Interviewer: The target is a DUF1232 domain-containing protein from Methanobacteriaceae.

Target sequence: MAYVFKDFYELLKENLDSFEGEYDKFIDFGPDLFNLLTKLLNEEFLSSDDRMMVNSAIAYFVAPYDVIPEQIYGPYGYVDDIFISCYVLLNIGESYGFSLLEEIWDDQLPNLEETLNLCYNKSKKIVGKDKKEILRYGGLIE

Starting binder sequence: NVLKEKIKNDLFSIYRMLVSRAEEYKKKVEGRGMTKEDEEKLKKMEERAKKLLDFIKKQFGLNQ

The predicted pose of the binder on its target:
């Protein structure tokens, strides 16, 4: 449920809002993607397999969670989280239609499908040759 | 409630899967002689599983 993940969502936003340097702005969608994933857990239309994919993306997001002001990476530490989240959300949108996801997406944000494709393509380029390993480690492919 | 328990069980299932994959990887690389690169990859896998478990315990009040 969204309440269970509220503290983590707020921490994601605080980490990005407090960062003093420049970074590729697509990373700012990270908290919004996380929020969408957590809201999907309330949806009855998901099959058991697709619910497990959503949970896998959430788990990947929270598992590397580490509030480290001293870390070198800053916002770029979220790139593989964004990659795996977009992979899952694009698969769900393809399976069920994006309109179901758009009903729970914040309507003050840009179009969901366009945002997912933008974030997926940018994160995929940054993770590069590691993309299959990230998906395998997250339990999304064999 | 029922939804909260379902989410907890799903996250534990993912945790078990991460542990299982780390164990499978360990067996595979030990069989052929573990390199430094293999050790680093295994450590990363185990670290992420531990972080997920810690998160589950904190979120669902299981840290005792």
């Amino acid at each position: 449920m969204a309440y269970v993940f509220k503290d983590f969502y707020e921490l994601l936003k605080e980490n990005l809002d407090s960062f003093e340097g420049e970074y590729d702005k697509f990373i700012d969608f990270g908290p919004d993607l996380f929020n969408l994933l957590t809201k999907l857990l309330n949806e009855e239309f998901l099959s058991s397999d697709d619910r497990m994919m959503v949970n896998s993306a959430i788990a990947y997001f929270v598992a590397p969670y580490d509030v480290i002001p001293e870390q070198i990476y800053g916002p770029y530490g979220y790139v593989d989280d964004i990659f795996i989240s977009c992979y899952v959300l694009l698969n769900i949108g393809e399976s069920y239609g994006f309109s179901l996801l758009e009903e729970i997406w914040d309507d003050q944000l840009p179009n969901l499908e366009e945002t997912l494709n933008l974030c997926y393509n940018k994160s995929k380029k940054i993770v590069g040759k590691d993309k299959k390993e990230i998906l395998r480690y997250g339990g999304l492919i064999e | 409630n029922v939804l909260k328990e379902k989410i907890k069980n799903d996250l534990f299932s993912i945790y078990r899967m991460l542990v299982s994959r780390a164990e499978e990887y360990k067996k595979k690389v030990e069989g052929r002689g573990m390199t430094k690169e293999d050790e680093e990859k295994l450590k990363k896998m185990e670290e992420r599983a531990k972080k997920l478990l810690d998160f589950i315990k904190k979120q669902f009040g299981l840290n005792q």

All structures and binding outcomes discussed here are computed, not measured.

What happens with Arg21Met/Leu52Gln in the binder?

Designer: The variant is predicted to be damaging. Arg21, on helix 1, only grazes the target, while Leu52, on helix 2, rests against target Ala59. The variant cannot be placed reliably, so I can only infer that polar glutamine suits that nonpolar contact poorly.

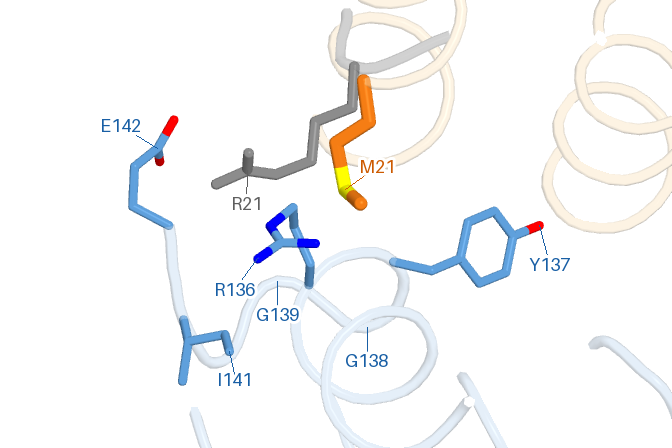
Arg21Met overlaid on the parent pose, with the old side chain gray, the new one orange, and target residues including Arg136 and Gly139 blue. Only one of the repeated predictions is pictured each time, with dashes for its possible hydrogen bonds; the description keeps to bonds found in a majority of the models.

Interviewer: How does Ile14Met/Phe55His fare?

Designer: It comes out behind in the prediction. Binder Ile14 lies against target Met52, Asn55, Ser56 and Ala59, and binder Phe55 against target Phe5, Phe8 and Val62. No dependable pose emerges. Histidine may be too polar for that greasy patch, though flexible methionine could also contribute.

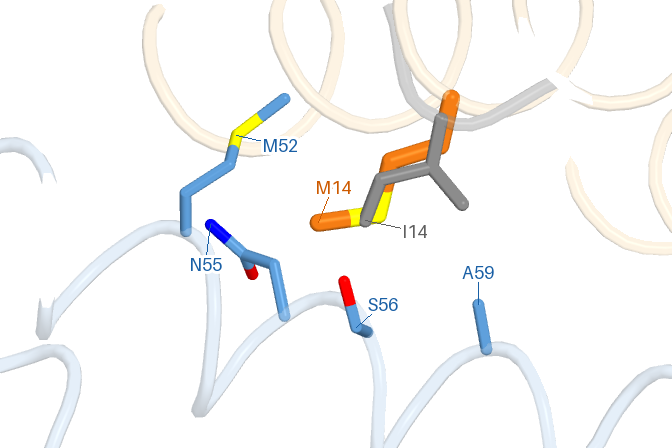
Ile14Met overlaid on the parent pose, with target Met52, Asn55, Ser56 and Ala59.

Interviewer: And Asp10Gln/Lys51Tyr?

Designer: That pair is expected to reduce affinity. Binder Asp10 hydrogen-bonds to target Asn55, and binder Lys51 forms a salt bridge with target Asp66. Tyrosine cannot supply that charge, but the variant's placement is too uncertain to say which change matters.

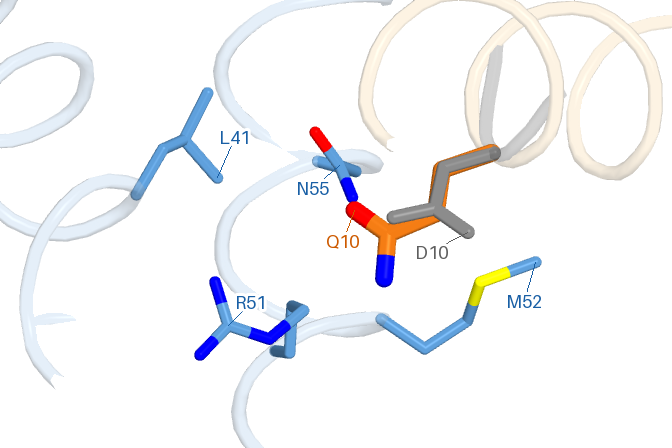
Asp10Gln overlaid on the parent pose, near target Met52 and Asn55.

Interviewer: What about Lys4Ile/Ile7Thr?

Designer: It is predicted to be strongly advantageous and becomes the parent sequence. Early in helix 1, Lys4 only brushes target Val4, whereas isoleucine settles against target Met1. The smaller Thr7 keeps target Met1 and Phe5 but leaves Leu41. Binder Lys6 also no longer sits close to target Arg51, possibly easing repulsion between positive charges. Neither change can be credited alone.

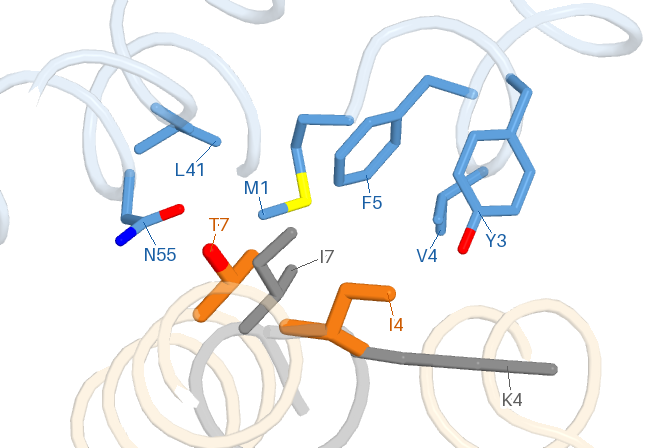
Lys4Ile/Ile7Thr with target Met1, Val4, Phe5 and Leu41.

Interviewer: What does Phe55Leu/Lys58Leu do?

Designer: The prediction is that it is harmful. On helix 2, Leu55 retains target Phe5 and Val62 but misses Phe8, and Leu58 gives up a salt bridge to target Asp7. Binder Ile4 and Thr7 also lose their contacts, so several losses may add up.

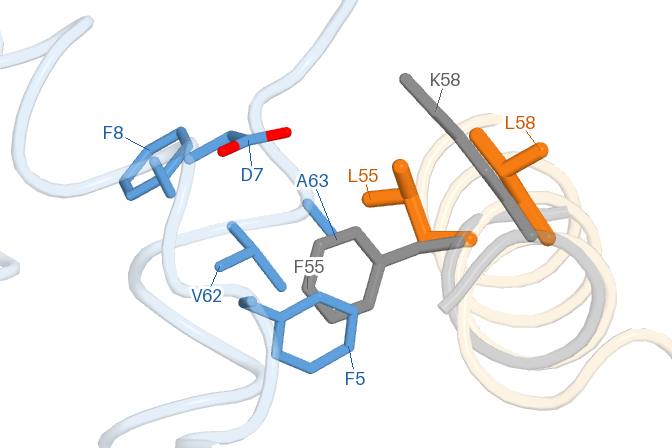
Phe55Leu/Lys58Leu with target Phe5, Asp7, Phe8 and Val62.

Interviewer: How about Arg48Phe/Gln59Tyr?

Designer: This variant comes out far behind in the prediction. Binder Arg48 hydrogen-bonds to the backbone of target Pro64, and binder Gln59 to that of target Val4. Both rings find new neighbours, and Tyr59 bonds to target Asp7 and the Phe8 backbone. Yet the original backbone bonds vanish and binder Leu11 leaves target Phe5, suggesting that the bulk disturbs the fit.

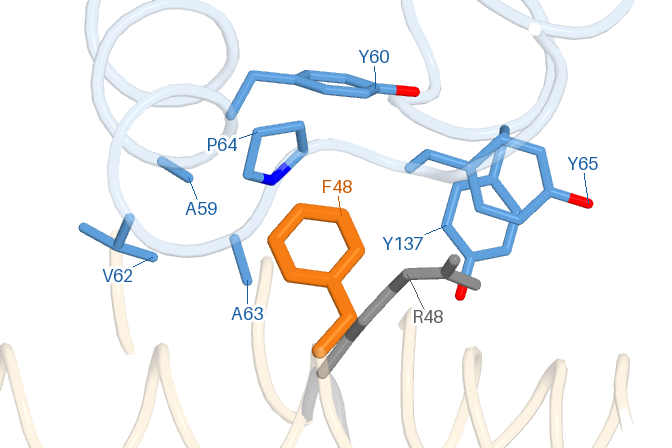
Arg48Phe with target Ala59, Tyr60, Ala63, Pro64 and Tyr137.

Interviewer: And Thr7Ser/Gln59Asn?

Designer: It is expected to reduce affinity sharply. Lacking threonine's methyl group, Ser7 trades target Met1 and Phe5 for Leu41. Asn59 touches target Val4 and Phe5 but lacks glutamine's hydrogen bonds to the Val4 backbone and Asp7. Either replacement may be too small.

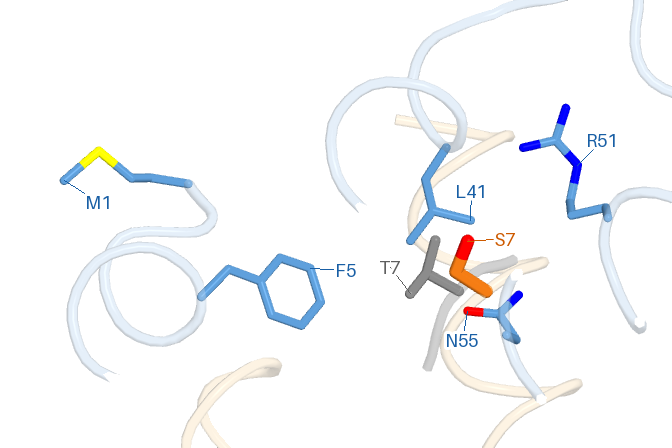
Thr7Ser with target Met1, Phe5 and Leu41.

Interviewer: What comes of Asp10Thr/Leu52Ile?

Designer: The pair is predicted to be very damaging. Both changes put a branch next to the backbone, which helices tend to dislike. That might upset the binder's contacts with target Met52, Asn55 and Ala59, but there is no trustworthy pose to confirm it.

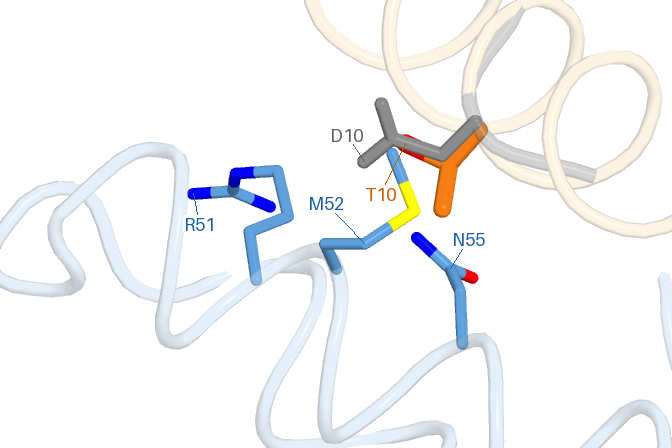
Asp10Thr overlaid on the parent pose, with target Arg51, Met52 and Asn55.

Interviewer: What about Leu18Tyr?

Designer: It is predicted to be helpful and joins the parent sequence. Its own contacts do not explain why: leucine on helix 1 leans against target Tyr137, while tyrosine merely skims it and its neighbours. The benefit may be indirect, since binder Lys44 now meets target Tyr65, binder Met45 meets target Tyr137, and binder Arg48 hydrogen-bonds to the Tyr137 backbone.

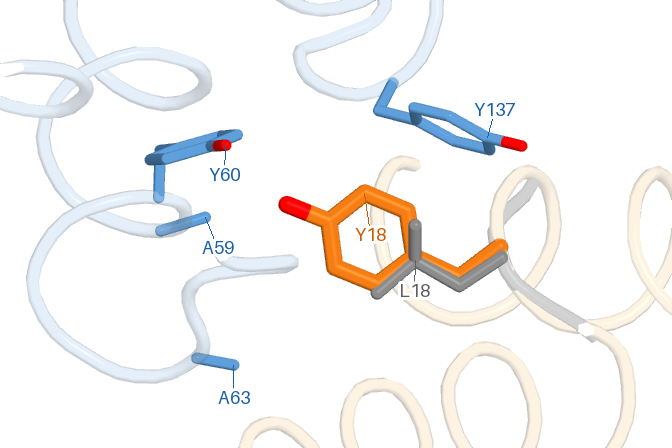
Leu18Tyr with target Ala59, Tyr60, Ala63 and Tyr137.

Interviewer: How does Leu52Phe do?

Designer: The prediction puts it far behind. Phenylalanine keeps target Ala59 and adds Val62, but binder Lys44 loses target Tyr65, and binder Arg48 loses its bond to target Tyr137. The larger ring may nudge helix 2 out of position.

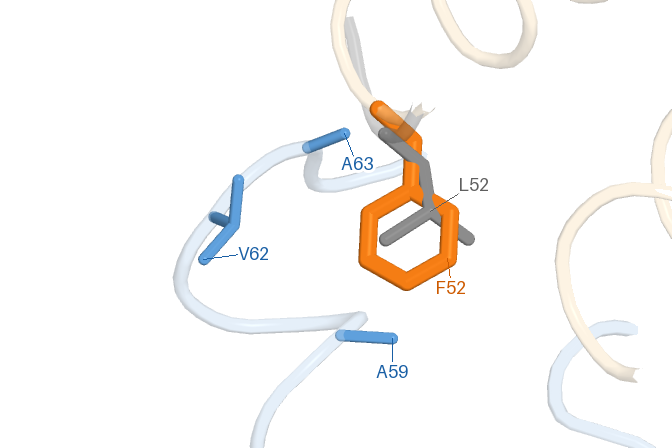
Leu52Phe with target Ala59, Val62 and Ala63.

Interviewer: And Thr7Tyr?

Designer: That change is predicted to be very harmful. In the parent sequence, Thr7 now nestles among target Met1, Phe5 and Leu41. With tyrosine, the model finds no convincing arrangement, plausibly because the space cannot hold a ring.

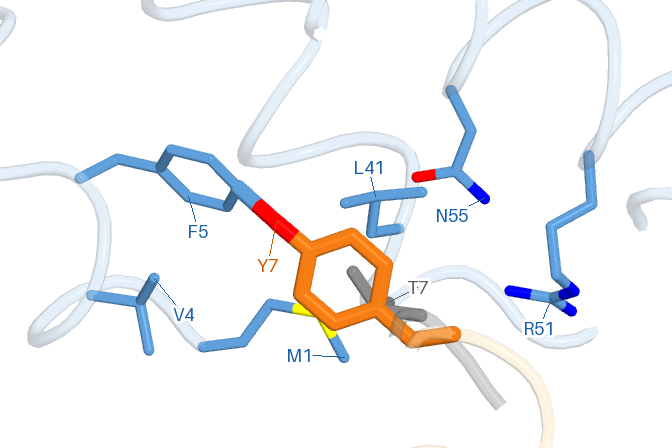
Thr7Tyr with target Met1, Phe5 and Leu41.

Interviewer: What does Arg48Phe do by itself?

Designer: It is expected to reduce affinity. Arginine here hydrogen-bonds to the backbones of target Ala63 and Tyr137. Phenylalanine lies against target Pro64 and Tyr65, but its side chain has no donors for backbone oxygens, which probably accounts for some of the loss.

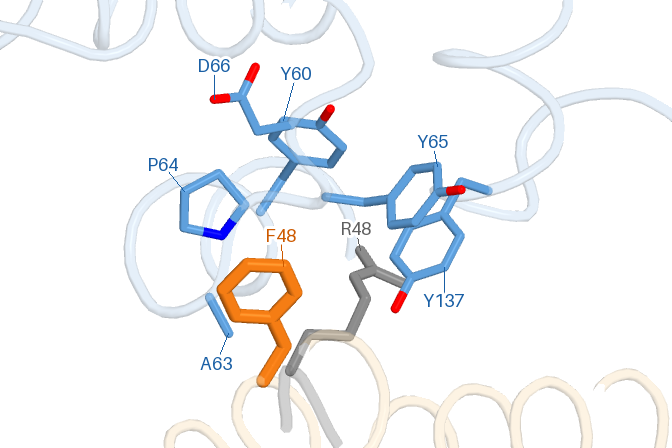
Arg48Phe with target Ala63, Pro64, Tyr65 and Tyr137.

Interviewer: How about Arg21Leu?

Designer: It is predicted to be tolerated, about level with the parent sequence, and is not carried forward. A hydrogen bond to the backbone of target Arg136 gives way to nonpolar contact with target Tyr137, apparently an even trade.

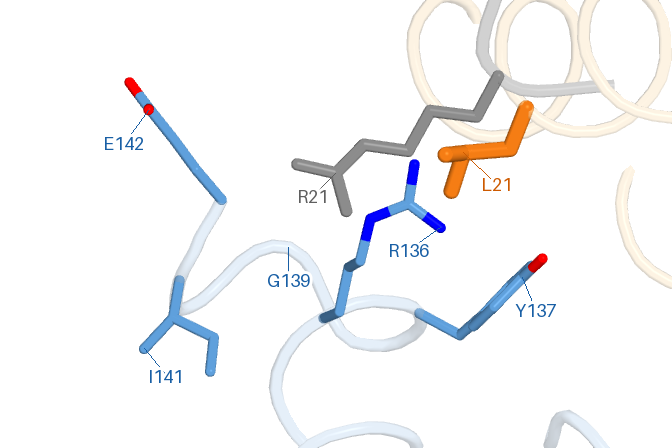
Arg21Leu with target Arg136 and Tyr137.

Interviewer: What happens with Leu11Lys/Phe55Gln?

Designer: The variant is predicted to be severely damaging. Binder Leu11 and Phe55 both cover target Phe5, one from each helix. The variant has no reliable pose, but burying charged or polar groups against that ring would likely be costly.

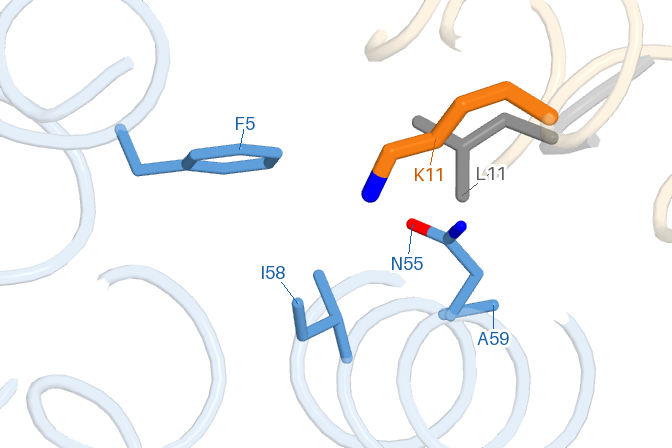
Leu11Lys overlaid on the parent pose, near target Phe5 and Asn55.

Interviewer: And Tyr18Thr?

Designer: It falls behind in the prediction. Tyrosine lightly touches target Ala59, Tyr60, Ala63 and Tyr137, whereas threonine makes no lasting contact. Since leucine also trails tyrosine, the large ring may help support the surrounding interface.

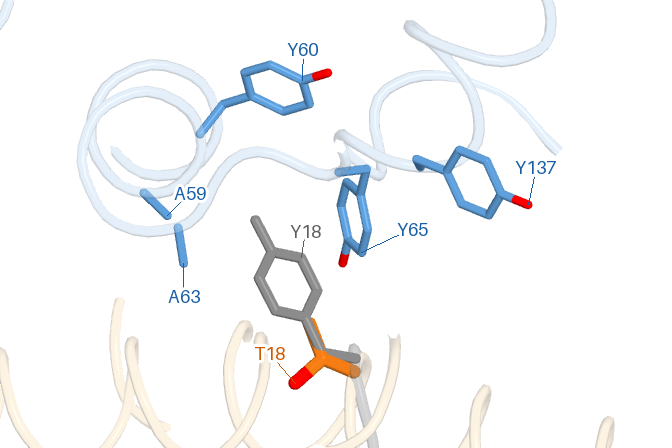
Tyr18Thr with target Ala59, Tyr60, Ala63 and Tyr137.

Interviewer: What about Lys8Met/Met17Tyr?

Designer: It is expected to enhance affinity, and both changes enter the parent sequence. On helix 1, Tyr17 keeps methionine's contact with target Gly139 and adds a hydrogen bond to the backbone of target Arg136. Binder position 8 has no persistent target contact either way. The new bond is a plausible cause, although no variant separates the changes.

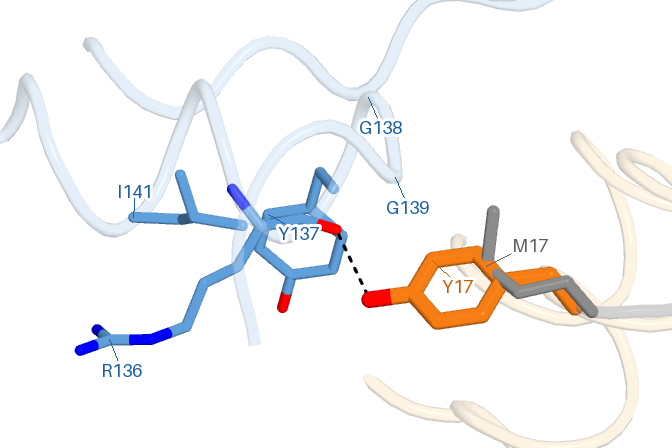
Met17Tyr with target Arg136 and Gly139.

Interviewer: How does Leu3Tyr/Gln59Pro fare?

Designer: It comes out far behind in the prediction. Binder Tyr3 keeps target Asn42 and adds Arg51, but Pro59 loses the hydrogen bonds to target Val4 and Asp7. Proline also lacks a backbone amide hydrogen and may distort the end of helix 2.

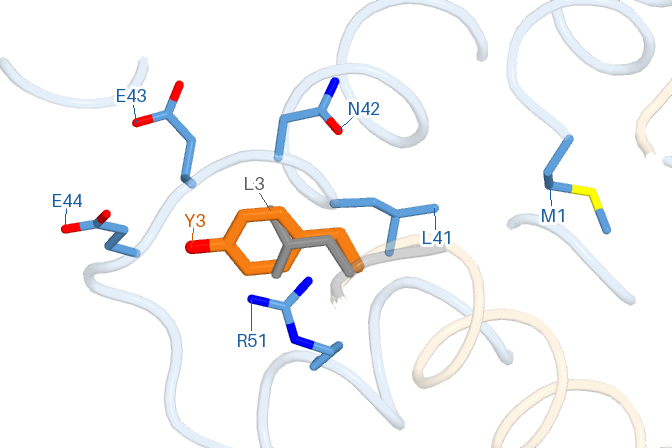
Leu3Tyr with target Asn42 and Arg51.

Interviewer: And Leu3Phe/Phe60Gln?

Designer: This pair is predicted to be harmful. Binder Phe3 touches target Asn42 as leucine does, but Gln60 abandons target Val4, and neighbouring Gln59 loses its bond to target Asp7. That suggests a loosened end of helix 2, without clearing Phe3.

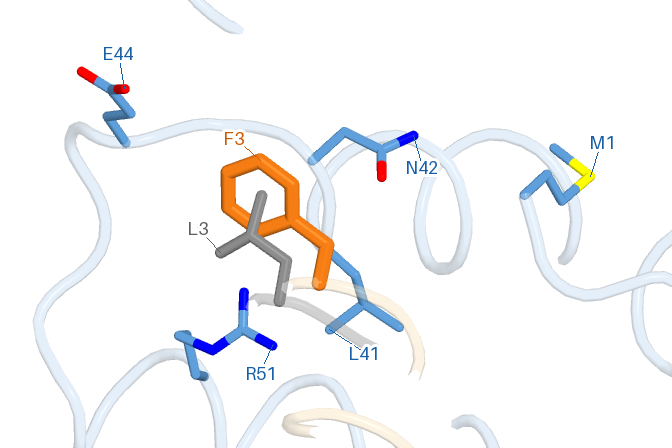
Leu3Phe with target Leu41, Asn42 and Arg51.

Interviewer: What does Phe60Tyr do?

Designer: It is expected to reduce affinity. With just an added hydroxyl, the binder's ring no longer stays against target Val4, and binder Ile4 and Thr7 lose target Met1. Together with the glutamine variant, this suggests that the position prefers a nonpolar side chain.

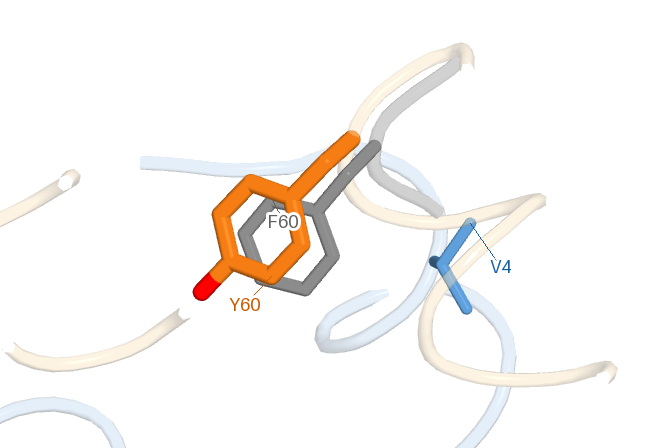
Phe60Tyr with target Val4.

Interviewer: Which design is best overall?

Designer: The one carrying Lys4Ile/Ile7Thr/Lys8Met/Met17Tyr/Leu18Tyr. It comes out far ahead of the start in the prediction, with a confidently modelled interface.

Final binder sequence: NVLIEKTMNDLFSIYRYYVSRAEEYKKKVEGRGMTKEDEEKLKKMEERAKKLLDFIKKQFGLNQ

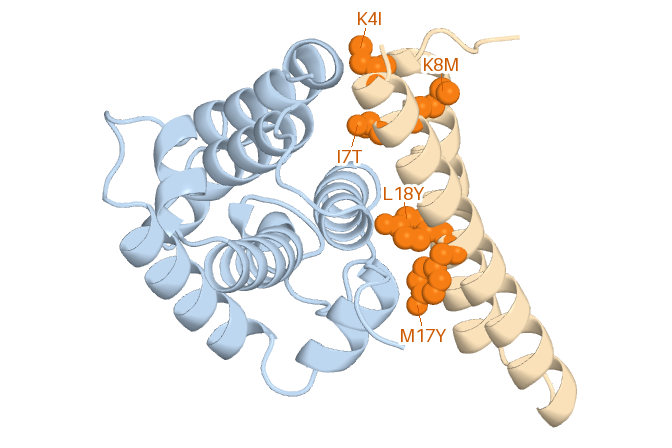
The whole final complex, with the target pale blue, the binder pale orange, and side chains that differ from the start as orange spheres.

Interviewer: What does this target want from a binder?

Designer: The predictions favor a nonpolar core: binder Leu11 and Phe55 over target Phe5, binder Ile14 and Leu52 against target Ala59, and binder Phe60 on target Val4. Near target Met1, they favor binder Ile4 paired with compact Thr7.

Around that core, they favor hydrogen bonds, often to the target's backbone. Binder Tyr17 reaches target Arg136, binder Arg48 reaches target Ala63 and Tyr137, binder Gln59 reaches target Val4 and Asp7, and binder Asp10 reaches target Asn55. On the binder, tyrosine is preferred at 18 despite its light contact, while 21 accepts arginine or leucine.

The predictions argue against aromatic rings at binder positions 7, 48 and 52, and a hydroxyl on the ring at 60. Less certainly, since the evidence comes from paired changes, they disfavor polar residues at 11, 52 and 55, and replacing the glutamine at 59.